# Editing an antibody Fv against a DUF1425 domain protein

The target, a DUF1425 domain-containing protein from Candidatus Accumulibacter: MIVLSTLSVAAPASGLISSKVELTTSDDNVQVTDLRAVQSDRLLRVQAELTNFSPYNQQVYYRFRWLDKNGFTVWDDEPWKPMIVYGSQRQIINVSPPSLFATDFRLVLHSSRR

The starting Fv: VH: EVQLVQSGPELKKPGASVKVSCKASGYTFTDYDINWVRQAPGQGLEWMGWINTYIDIPTYADDFKGRFVFSLDTSVSTAYLQISSLKAEDTAVYYCERDDDEGNWGQGTLVTVSS VL: DIQVTQSPSSLSASVGDRVTITCITSTDSNSPVNWYQQKPGKVPKLLISGNDKLKPGVPSRFSGSGSGTDFTLTISSLQPEDVATYYCLQDDVTLLTFGQGTKVEIK

Co-folded model of the target and the binder:
């Protein structure tokens, strides 16, 4: 059965999300529901909104890969950061890269199966 | 068939260290996290914490922050529990359990700490 | 500091009796409760997951119910092979908490 809906509550809201967010699990109840990035005075600032669509609290882990203007990785060993997204709630991530050469990014998410 | 096979019993003196192994088979090891559970003789079950097997990050219950260390060797599908500076009250059976809805437990490892 | 309290701590009943064990959790985090059976010298066996989901191979005389902070394991007709200690476990994402156990014996 093809579950192709024109709009899914769990689906990313924009092409920016689909191009920048990498999920390690396919059945996550936690989705990125907003993603904003601003480059000002060589400082990249990223804000991501994670929404938990289940009633149960979810442990998630995230990390960023930072890229330069040519698409080369600037930072390739960012540790995983834990975060709890409470049931039916959302959480905001605000980050900047460790290098001023970073002008692009990928957000990688991993969820526990709990 | 999912199996968790633990290392054999240990007899240790106070102040020593012990490392208990939990070897998984019958599934993709990094798909499921591993819980550790303690049961002192004649006592109830006590959850110690868990380790995320995909990202290799442990979480410890408050009473187990310190001398207890969870680790992995994903190349051999094995989780480890290390206890340092052993005390007599560490005498217990230690279980690993796959974090699932199916109830997959290791057979337990008795650690005895006696002077 | 999450606490999970089982009642009773022990009970003695006759074969055929209805047995009820309760589990009260200190938090209503909308977290599921699992029930385990442990016979002497054996590893714990999962009976019920997700408050009320009976696991394959578990006799139908076992059932689970409850929500919020109050959960119950029921044995509709106690059998000799049900002599064991029973534990509830609250699964609250990063913190799992066992009840202290309920020892069930035959009179």
């Amino acid at each position: 059965m093809i579950v192709l809906s024109t709009l899914s509550v769990a689906a990313p809201a924009s092409g920016l999300i689909s191009s920048k967010v990498e999920l390690t699990t396919s059945d996550d109840n936690v989705q990125v529901t907003d993603l904003r990035a601003v480059q000002s005075d060589r400082l990249l600032r990223v804000q991501a909104e994670l929404t938990n669509f289940s009633p149960y609290n979810q442990q998630v882990y995230y990390r960023f890969r930072w890229l330069d203007k040519n698409g080369f990785t600037v930072w390739d060993d960012e540790p995983w950061k834990p975060m709890i997204v409470y049931g039916s709630q959302r959480q905001i991530i605000n980050v900047s890269p460790p290098s001023l050469f970073a002008t692009d990014f990928r957000l990688v998410l991993h969820s526990s199966r709990r | 068939e999912v199996q968790l096979v633990q290392s054999g019993p240990e007899l240790k003196k106070p102040g020593a260290s012990v490392k208990v192994s939990c070897k998984a088979s019958g599934y993709t090891f990094t798909d499921y996290d591993i819980n550790w559970v303690r049961q002192a003789p004649g006592q109830g079950l006590e959850w110690m914490g868990w380790i995320n097997t995909y990202i290799d990050i442990p979480t410890y219950a408050d009473d187990f922050k310190g001398r207890f260390v969870f680790s992995l060797d994903t190349s051999v599908s094995t989780a480890y529990l290390q206890i340092s500076s052993l005390k007599a009250e560490d005498t217990a059976v230690y279980y690993c359990e796959r974090d699932d809805d199916e109830g997959n437990w290791g057979q337990g490892t008795l650690v005895t700490v006696s002077s | 500091d999450i606490q999970v309290t089982q009642s009773p701590s022990s009970l003695s009943a006759s074969v055929g009796d209805r047995v009820t064990i309760t589990c009260i959790t200190s938090t209503d985090s909308n977290s599921p409760v699992n029930w385990y059976q442990q016979k002497p010298g054996k590893v714990p066996k999962l009976l019920i997951s997700g408050n009320d989901k009976l696991k394959p191979g578990v006799p139908s005389r076992f059932s689970g119910s409850g929500s919020g902070t109050d959960f119950t394991l029921t044995i509709s007709s106690l059998q000799p092979e049900d002599v064991a200690t029973y534990y509830c476990l609250q699964d609250d994402v990063t913190l799992l908490t066992f009840g202290q156990g309920t020892k069930v014996e035959i009179k």

The site combined strand residues (Gln58, Gln59, Tyr61, Pro82, Ile84, His110) with loop residues (Thr24, Pro55 to Asn57, Trp80, Ser112 to Arg114). All structures and binding outcomes here were computed, and none was measured.

Binder residues carry a VH or VL prefix, and target residues carry none. Numbering is sequential along each chain. Each mutant was built from and compared with the incumbent, the best design so far.

## VH Asp101Tyr and VL Val33Met

Neither original residue made steady target contact. The pair produced predicted binding equivalent to the starting design's, which remained the incumbent. VH Tyr101 reached Arg114, but VL Thr94 lost Gln59, perhaps offsetting the gain.

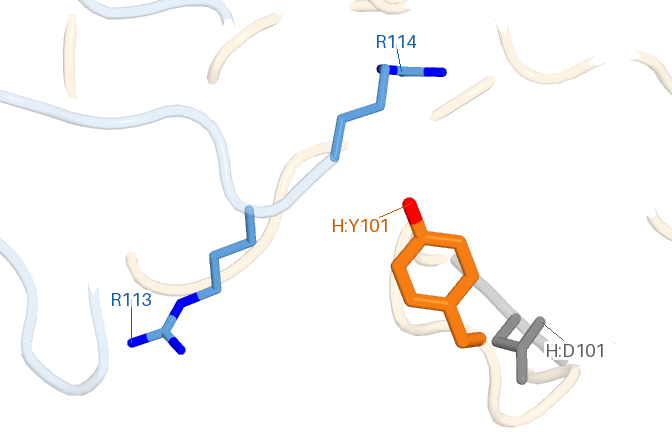
VH Asp101Tyr near Arg113 and Arg114, with the old side chain gray, the new one orange and target residues blue. Dashes in these pictures mark polar contacts in a single prediction; some don't hold up in repeat predictions, and the text doesn't count them.

## VH Ile57Leu and VL Asn30Met

VH Ile57 rested on Tyr61, while VL Asn30 grazed Pro55 and Tyr56. Computed binding came out about equal to the incumbent's, and neither edit was kept. Leucine, similarly hydrophobic, preserved the Tyr61 contact, and methionine remained peripheral.

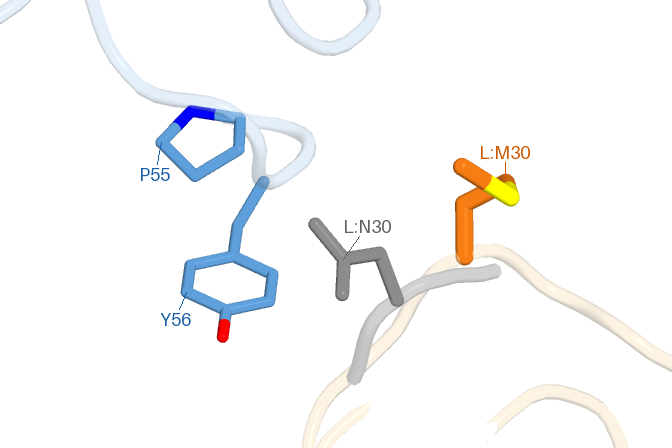
VL Asn30Met beside Pro55 and Tyr56.

## VH Ile55Val

VH Ile55, in CDR-H2, nestled against Tyr61, Trp80 and His110. The mutant outperformed the incumbent in predicted binding and replaced it. Valine kept the same partners with one carbon fewer, so it may have fitted this aromatic cluster more comfortably. The contacts alone did not explain the gain.

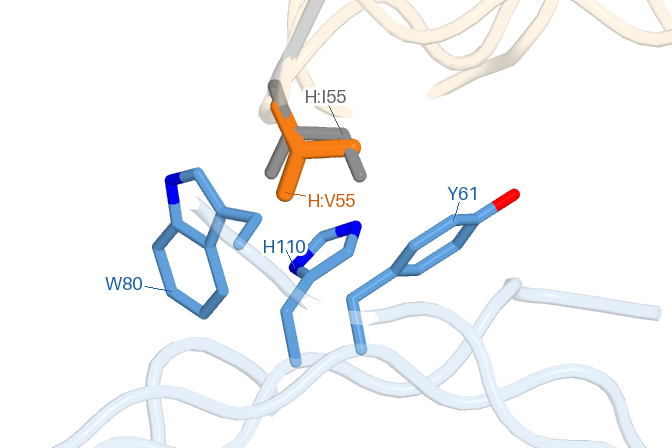
VH Ile55Val among Tyr61, Trp80 and His110.

## VH Asp33His and VH Asn52His

VH Asp33 brushed Ser112, and VH Asn52 lay against Tyr61 while hydrogen-bonding to His110. The edits left the modelled hold far looser and were discarded. No reliable pose emerged, possibly because the rings crowded a space suited to short polar groups.

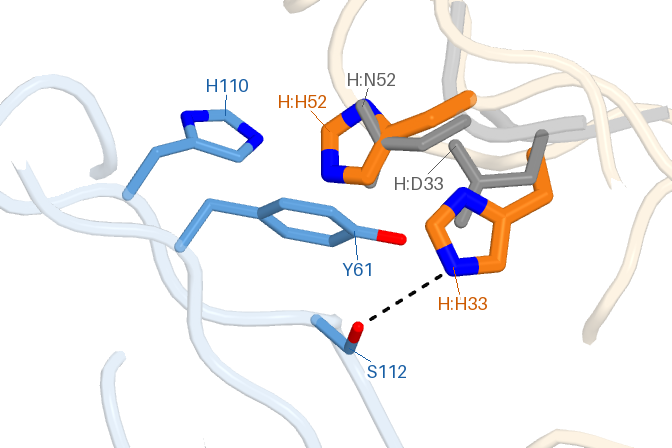
VH Asn52His and VH Asp33His near Tyr61, His110 and Ser112.

## VH Val55Ile and VH Asp101Tyr

VH Val55 met the aromatic cluster, whereas VH Asp101 had no steady partner. With the incumbent as the baseline, the edits lowered predicted affinity and were dropped. VH Tyr101 again reached Arg114, but VH Asp31, VH Trp50 and VH Asn52 lost contacts. Restoring isoleucine probably undid the earlier gain.

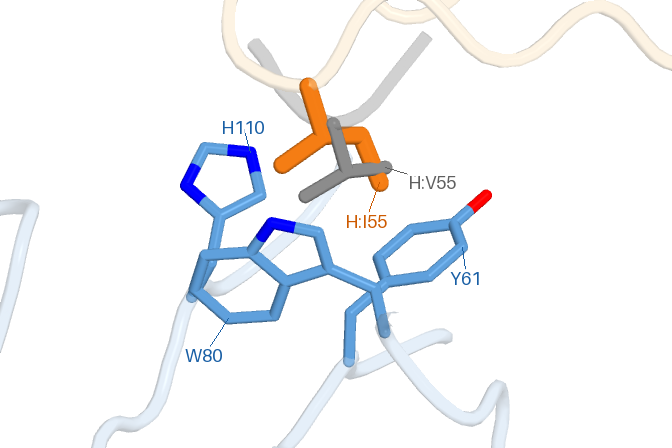
VH Val55Ile against Tyr61, Trp80 and His110.

## VH Tyr32Arg and VH Tyr54Gly

VH Tyr32 leaned on Arg113, and VH Tyr54 covered Thr24, Trp80 and His110. When these edits were made, computed binding went down sharply, so the incumbent stayed. The new arginine brought positive charge close to Arg113, while glycine retained only a faint touch on His110. Repulsion and lost packing could both have contributed.

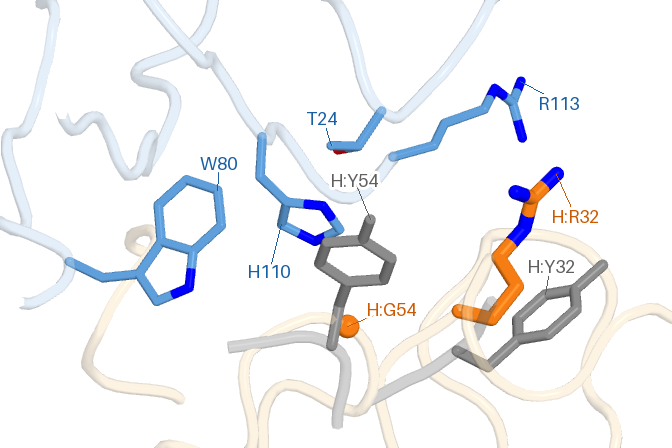
VH Tyr54Gly and VH Tyr32Arg with Thr24, Trp80, His110 and Arg113.

## VH Tyr32Phe and VH Tyr54Phe

The same tyrosines, lying against Arg113 and the Thr24, Trp80 and His110 patch, now lost only their hydroxyls. This produced equivalent predicted binding, and the incumbent stood. Both phenylalanines preserved the packing, suggesting that the hydroxyls added little.

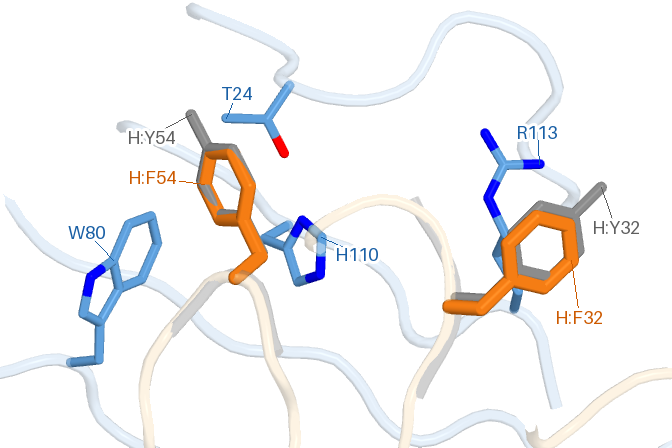
VH Tyr54Phe and VH Tyr32Phe with Thr24, Trp80, His110 and Arg113.

## VL Asn30Leu and VL Asp91Tyr

VL Asn30 skimmed Pro55 and Tyr56, and VL Asp91 formed a salt bridge with Arg114. Modelled binding came out about level with the incumbent's, and the mutant was set aside. Leucine settled on Tyr56 and tyrosine on Arg114, so new packing may have compensated for the missing ion pair.

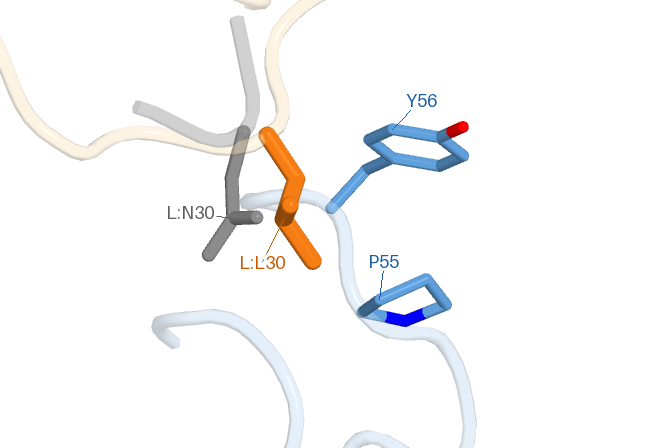
VL Asn30Leu beside Pro55 and Tyr56.

## VL Val93Asn and VL Thr94Val

In CDR-L3, VL Val93 touched Asn57 and Gln59, and VL Thr94 touched Ile84. The mutant surpassed the incumbent in predicted binding, and both edits were carried forward. VL Asn93 hydrogen-bonded to the Asn57 backbone, Gln58 and Arg114, while VL Val94 offered Ile84 a wholly nonpolar partner. Each plausibly suited its surroundings better, but neither edit was tested alone.

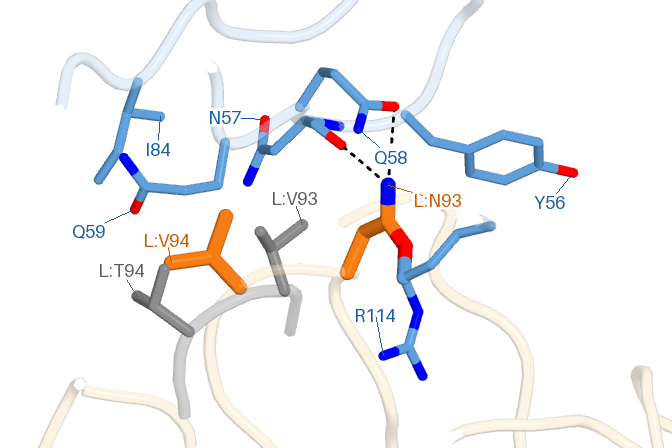
VL Val93Asn and VL Thr94Val with Asn57, Gln58, Gln59, Ile84 and Arg114.

## VH Asp99Trp and VH Asp101Tyr

In CDR-H3, VH Asp99 formed a salt bridge with Arg114, and VH Asp101 still lacked a steady partner. The edits left the computed hold tighter, giving a new incumbent. Both rings lay against Arg114, which gained a salt bridge from VH Asp33 and a hydrogen bond from the VL Asn93 backbone.

Aromatic faces can attract arginine's flat, charged end, so Arg114 may have gained a cover while keeping an acidic partner. The tyrosine had brought no evident benefit earlier, but tryptophan's share was never isolated.

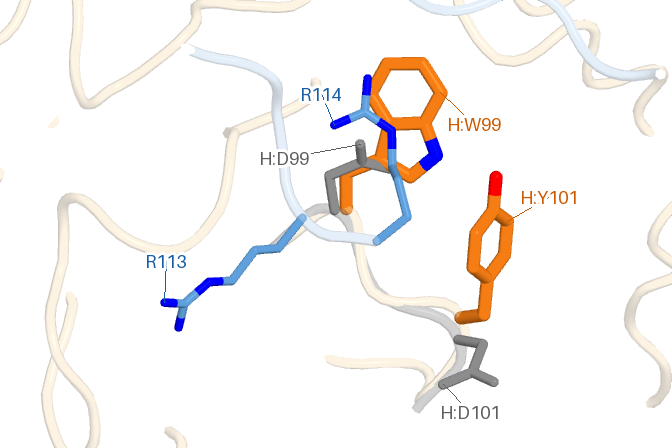
VH Asp99Trp and VH Asp101Tyr near Arg113 and Arg114.

## VH Ile57Thr and VL Asp92Ser

VH Ile57 now contacted Tyr61 and Trp80, while VL Asp92 grazed Asn57. Against the incumbent, the pair greatly lowered predicted affinity and was rejected. Threonine kept Tyr61 but lost Trp80, and serine remained marginal. Reduced hydrophobic cover or the missing charge may have outweighed contacts gained elsewhere.

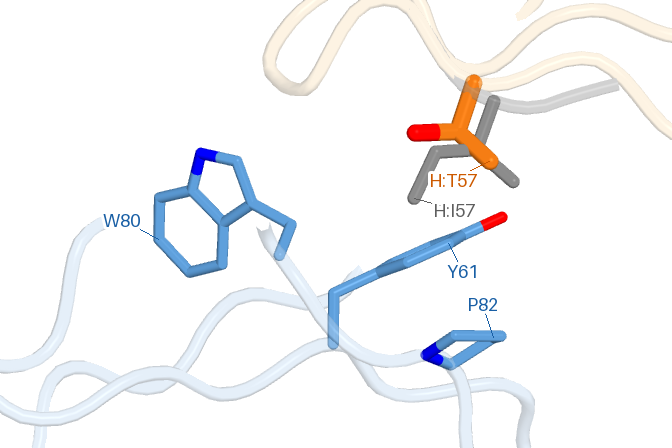
VH Ile57Thr near Tyr61, Trp80 and Pro82.

## VH Asp33Ser and VH Asn52Trp

VH Asp33 linked Ser112 and Arg114, while VH Asn52 touched Tyr61 and hydrogen-bonded to His110 and Ser112. With these edits, modelled binding fell steeply, and neither was retained. The mutant had no dependable pose. Serine could not supply the charge, and tryptophan was probably too bulky for this polar network.

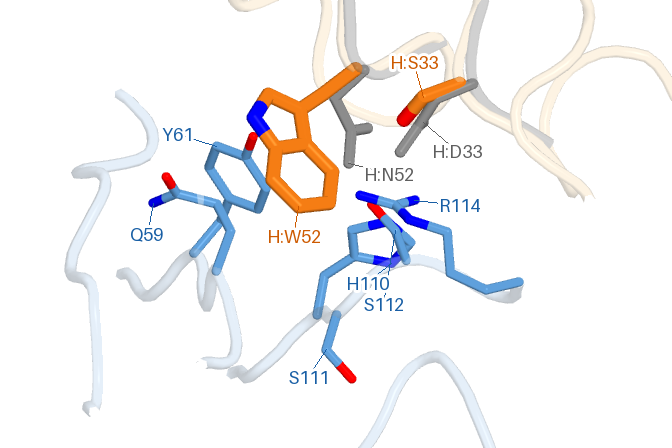
VH Asn52Trp and VH Asp33Ser, overlaid on the incumbent's pose, near Tyr61, His110, Ser112 and Arg114.

## VH Asp31Tyr and VL Asp92Gln

VH Asp31 formed a salt bridge with Arg113, and VL Asp92 lightly touched Asn57. The edits produced far looser predicted binding and were dropped. Tyrosine still lay against Arg113 but could not pair with its charge, while glutamine stayed peripheral. The broken salt bridge was a likely cause, although both edits removed an acid.

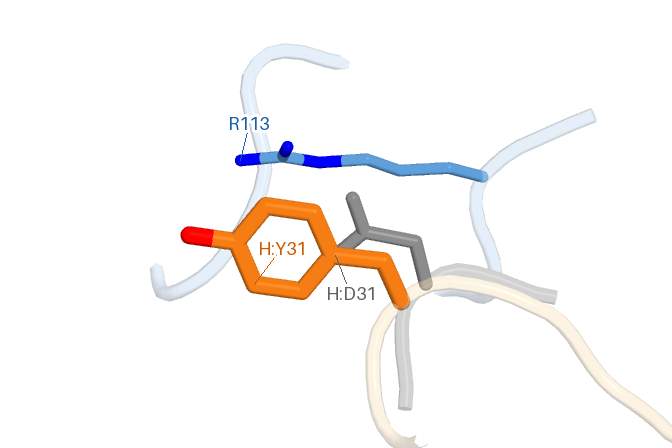
VH Asp31Tyr beside Arg113.

## VH Asp33Gly and VH Tyr54His

VH Asp33 engaged Ser112 and Arg114, and VH Tyr54 rested on Thr24 and His110. Computed binding came out much weaker than for the incumbent, which stayed. Glycine scarcely reached Arg114, histidine lost Thr24, and VH Asn52 lost its bond to Ser112. The damage apparently spread through the polar network.

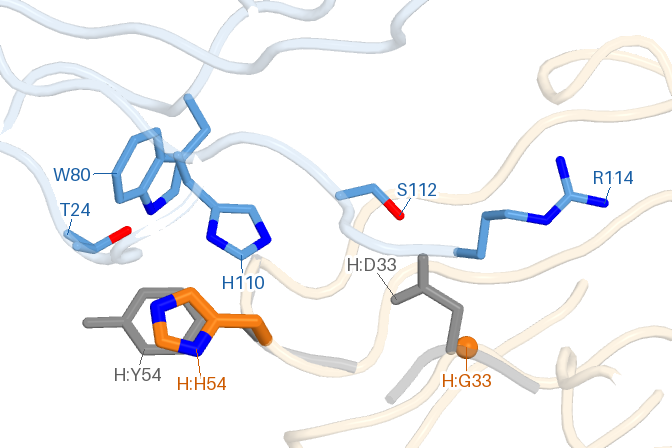
VH Tyr54His and VH Asp33Gly with Thr24, Trp80, His110, Ser112 and Arg114.

## VL Asn93Lys

VL Asn93 hydrogen-bonded to Arg114 and the Asn57 backbone. The mutant paralleled the incumbent in predicted binding and was not adopted. Lysine lay along Tyr56 and Asn57, and its backbone still bonded to Arg114. Asparagine's side-chain bonds therefore seemed replaceable by other contacts.

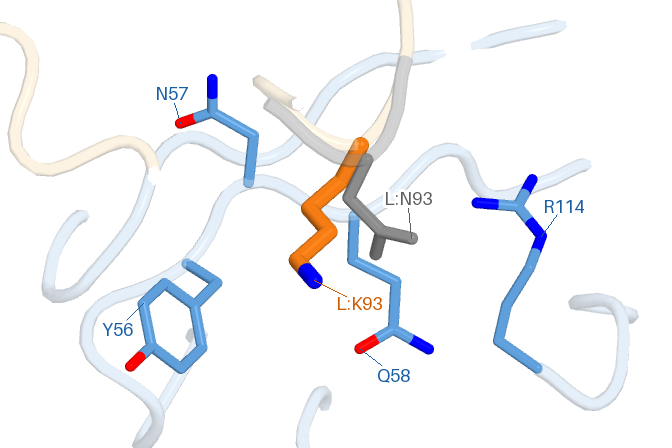
VL Asn93Lys among Tyr56, Asn57, Gln58 and Arg114.

## VH Asp33Val and VH Val55Ala

VH Asp33 held Ser112 and Arg114, and VH Val55 sat against the aromatic cluster. The edits left the modelled hold far looser and were discarded. No trustworthy pose was found. Valine could offer neither charge nor side-chain hydrogen bonds, and alanine may have been too small to fill its space.

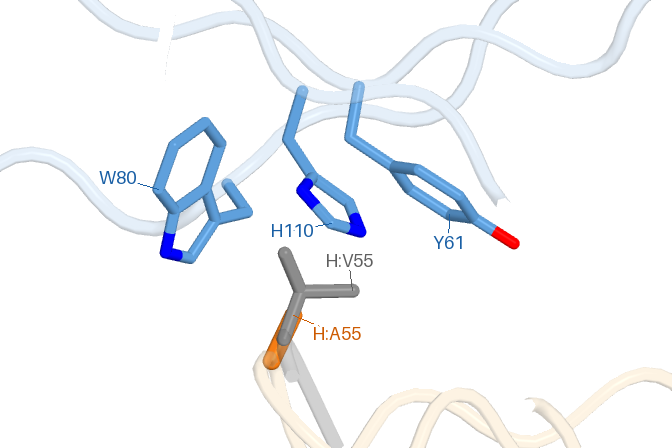
VH Val55Ala, overlaid on the incumbent's pose, near Tyr61, Trp80 and His110.

## VH Asn52Asp and VH Tyr54Asp

VH Asn52 bonded to His110 and Ser112, while VH Tyr54 covered Thr24 and His110. Relative to the incumbent, the pair lowered predicted affinity and was not kept. VH Asp52 preserved its predecessor's bonds, but VH Asp54 missed Thr24 and VH Asp33 lost Ser112. The missing ring or the clustering of acids could have been responsible.

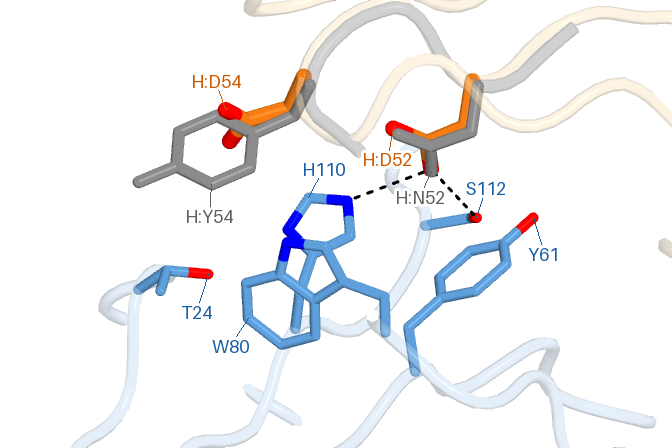
VH Asn52Asp and VH Tyr54Asp with Thr24, Tyr61, Trp80, His110 and Ser112.

## VH Asp100Asn and VL Asp92Trp

VH Asp100 only brushed Arg114, as VL Asp92 did Asn57. When both were edited, computed binding went down, and the incumbent remained. The replacements were equally peripheral, but VL Asn93 lost its backbone bond to Arg114. Less negative charge facing the target's arginines may also have mattered.

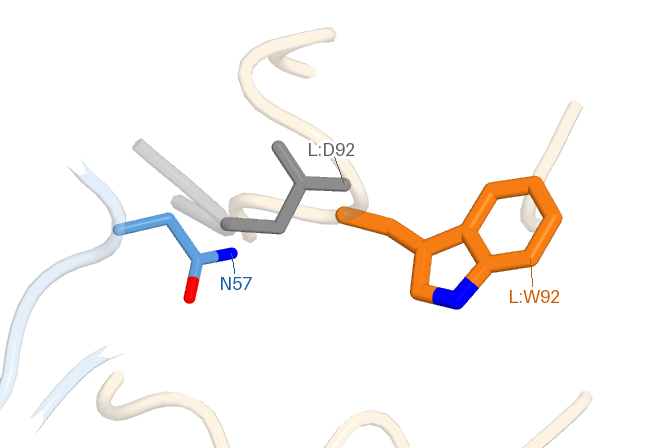
VL Asp92Trp near Asn57, with the incumbent overlaid on the mutant's pose.

## The final design and what the target wants

The best design carried VH Ile55Val, VH Asp99Trp, VH Asp101Tyr, VL Val93Asn and VL Thr94Val. Its predicted binding was far better than the starting design's, and its interface was modelled with confidence.

Its sequence: VH: EVQLVQSGPELKKPGASVKVSCKASGYTFTDYDINWVRQAPGQGLEWMGWINTYVDIPTYADDFKGRFVFSLDTSVSTAYLQISSLKAEDTAVYYCERWDYEGNWGQGTLVTVSS VL: DIQVTQSPSSLSASVGDRVTITCITSTDSNSPVNWYQQKPGKVPKLLISGNDKLKPGVPSRFSGSGSGTDFTLTISSLQPEDVATYYCLQDDNVLLTFGQGTKVEIK

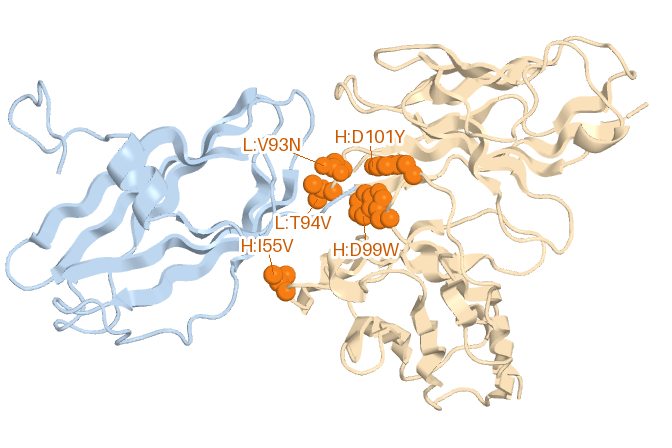
The final complex, with the target pale blue, the binder pale orange and side chains that differ from the start as orange spheres.

The predictions favored acids facing the target's arginines, with VH Asp31 at Arg113 and VH Asp33 at Arg114 and Ser112. They also favored VH Trp99 and VH Tyr101, taken together, around Arg114.

In CDR-H2, they favored a small polar residue at VH 52 for His110 and Ser112, and tyrosine or phenylalanine at VH 54. Against Tyr61 and Trp80, they preferred valine to isoleucine at VH 55, with a branched hydrophobic residue at VH 57. In CDR-L3, asparagine or lysine suited VL 93 beside Asn57, accompanied by VL Val94 on Ile84.

The predictions disfavored replacing VH Asp33, putting rings at VH 52, shrinking VH 54 or placing positive charge beside Arg113. Every mutant lacking VL Asp92 also fared worse, despite that residue's slight contact. These warnings all came from paired edits, so the blame for any single position remained an inference.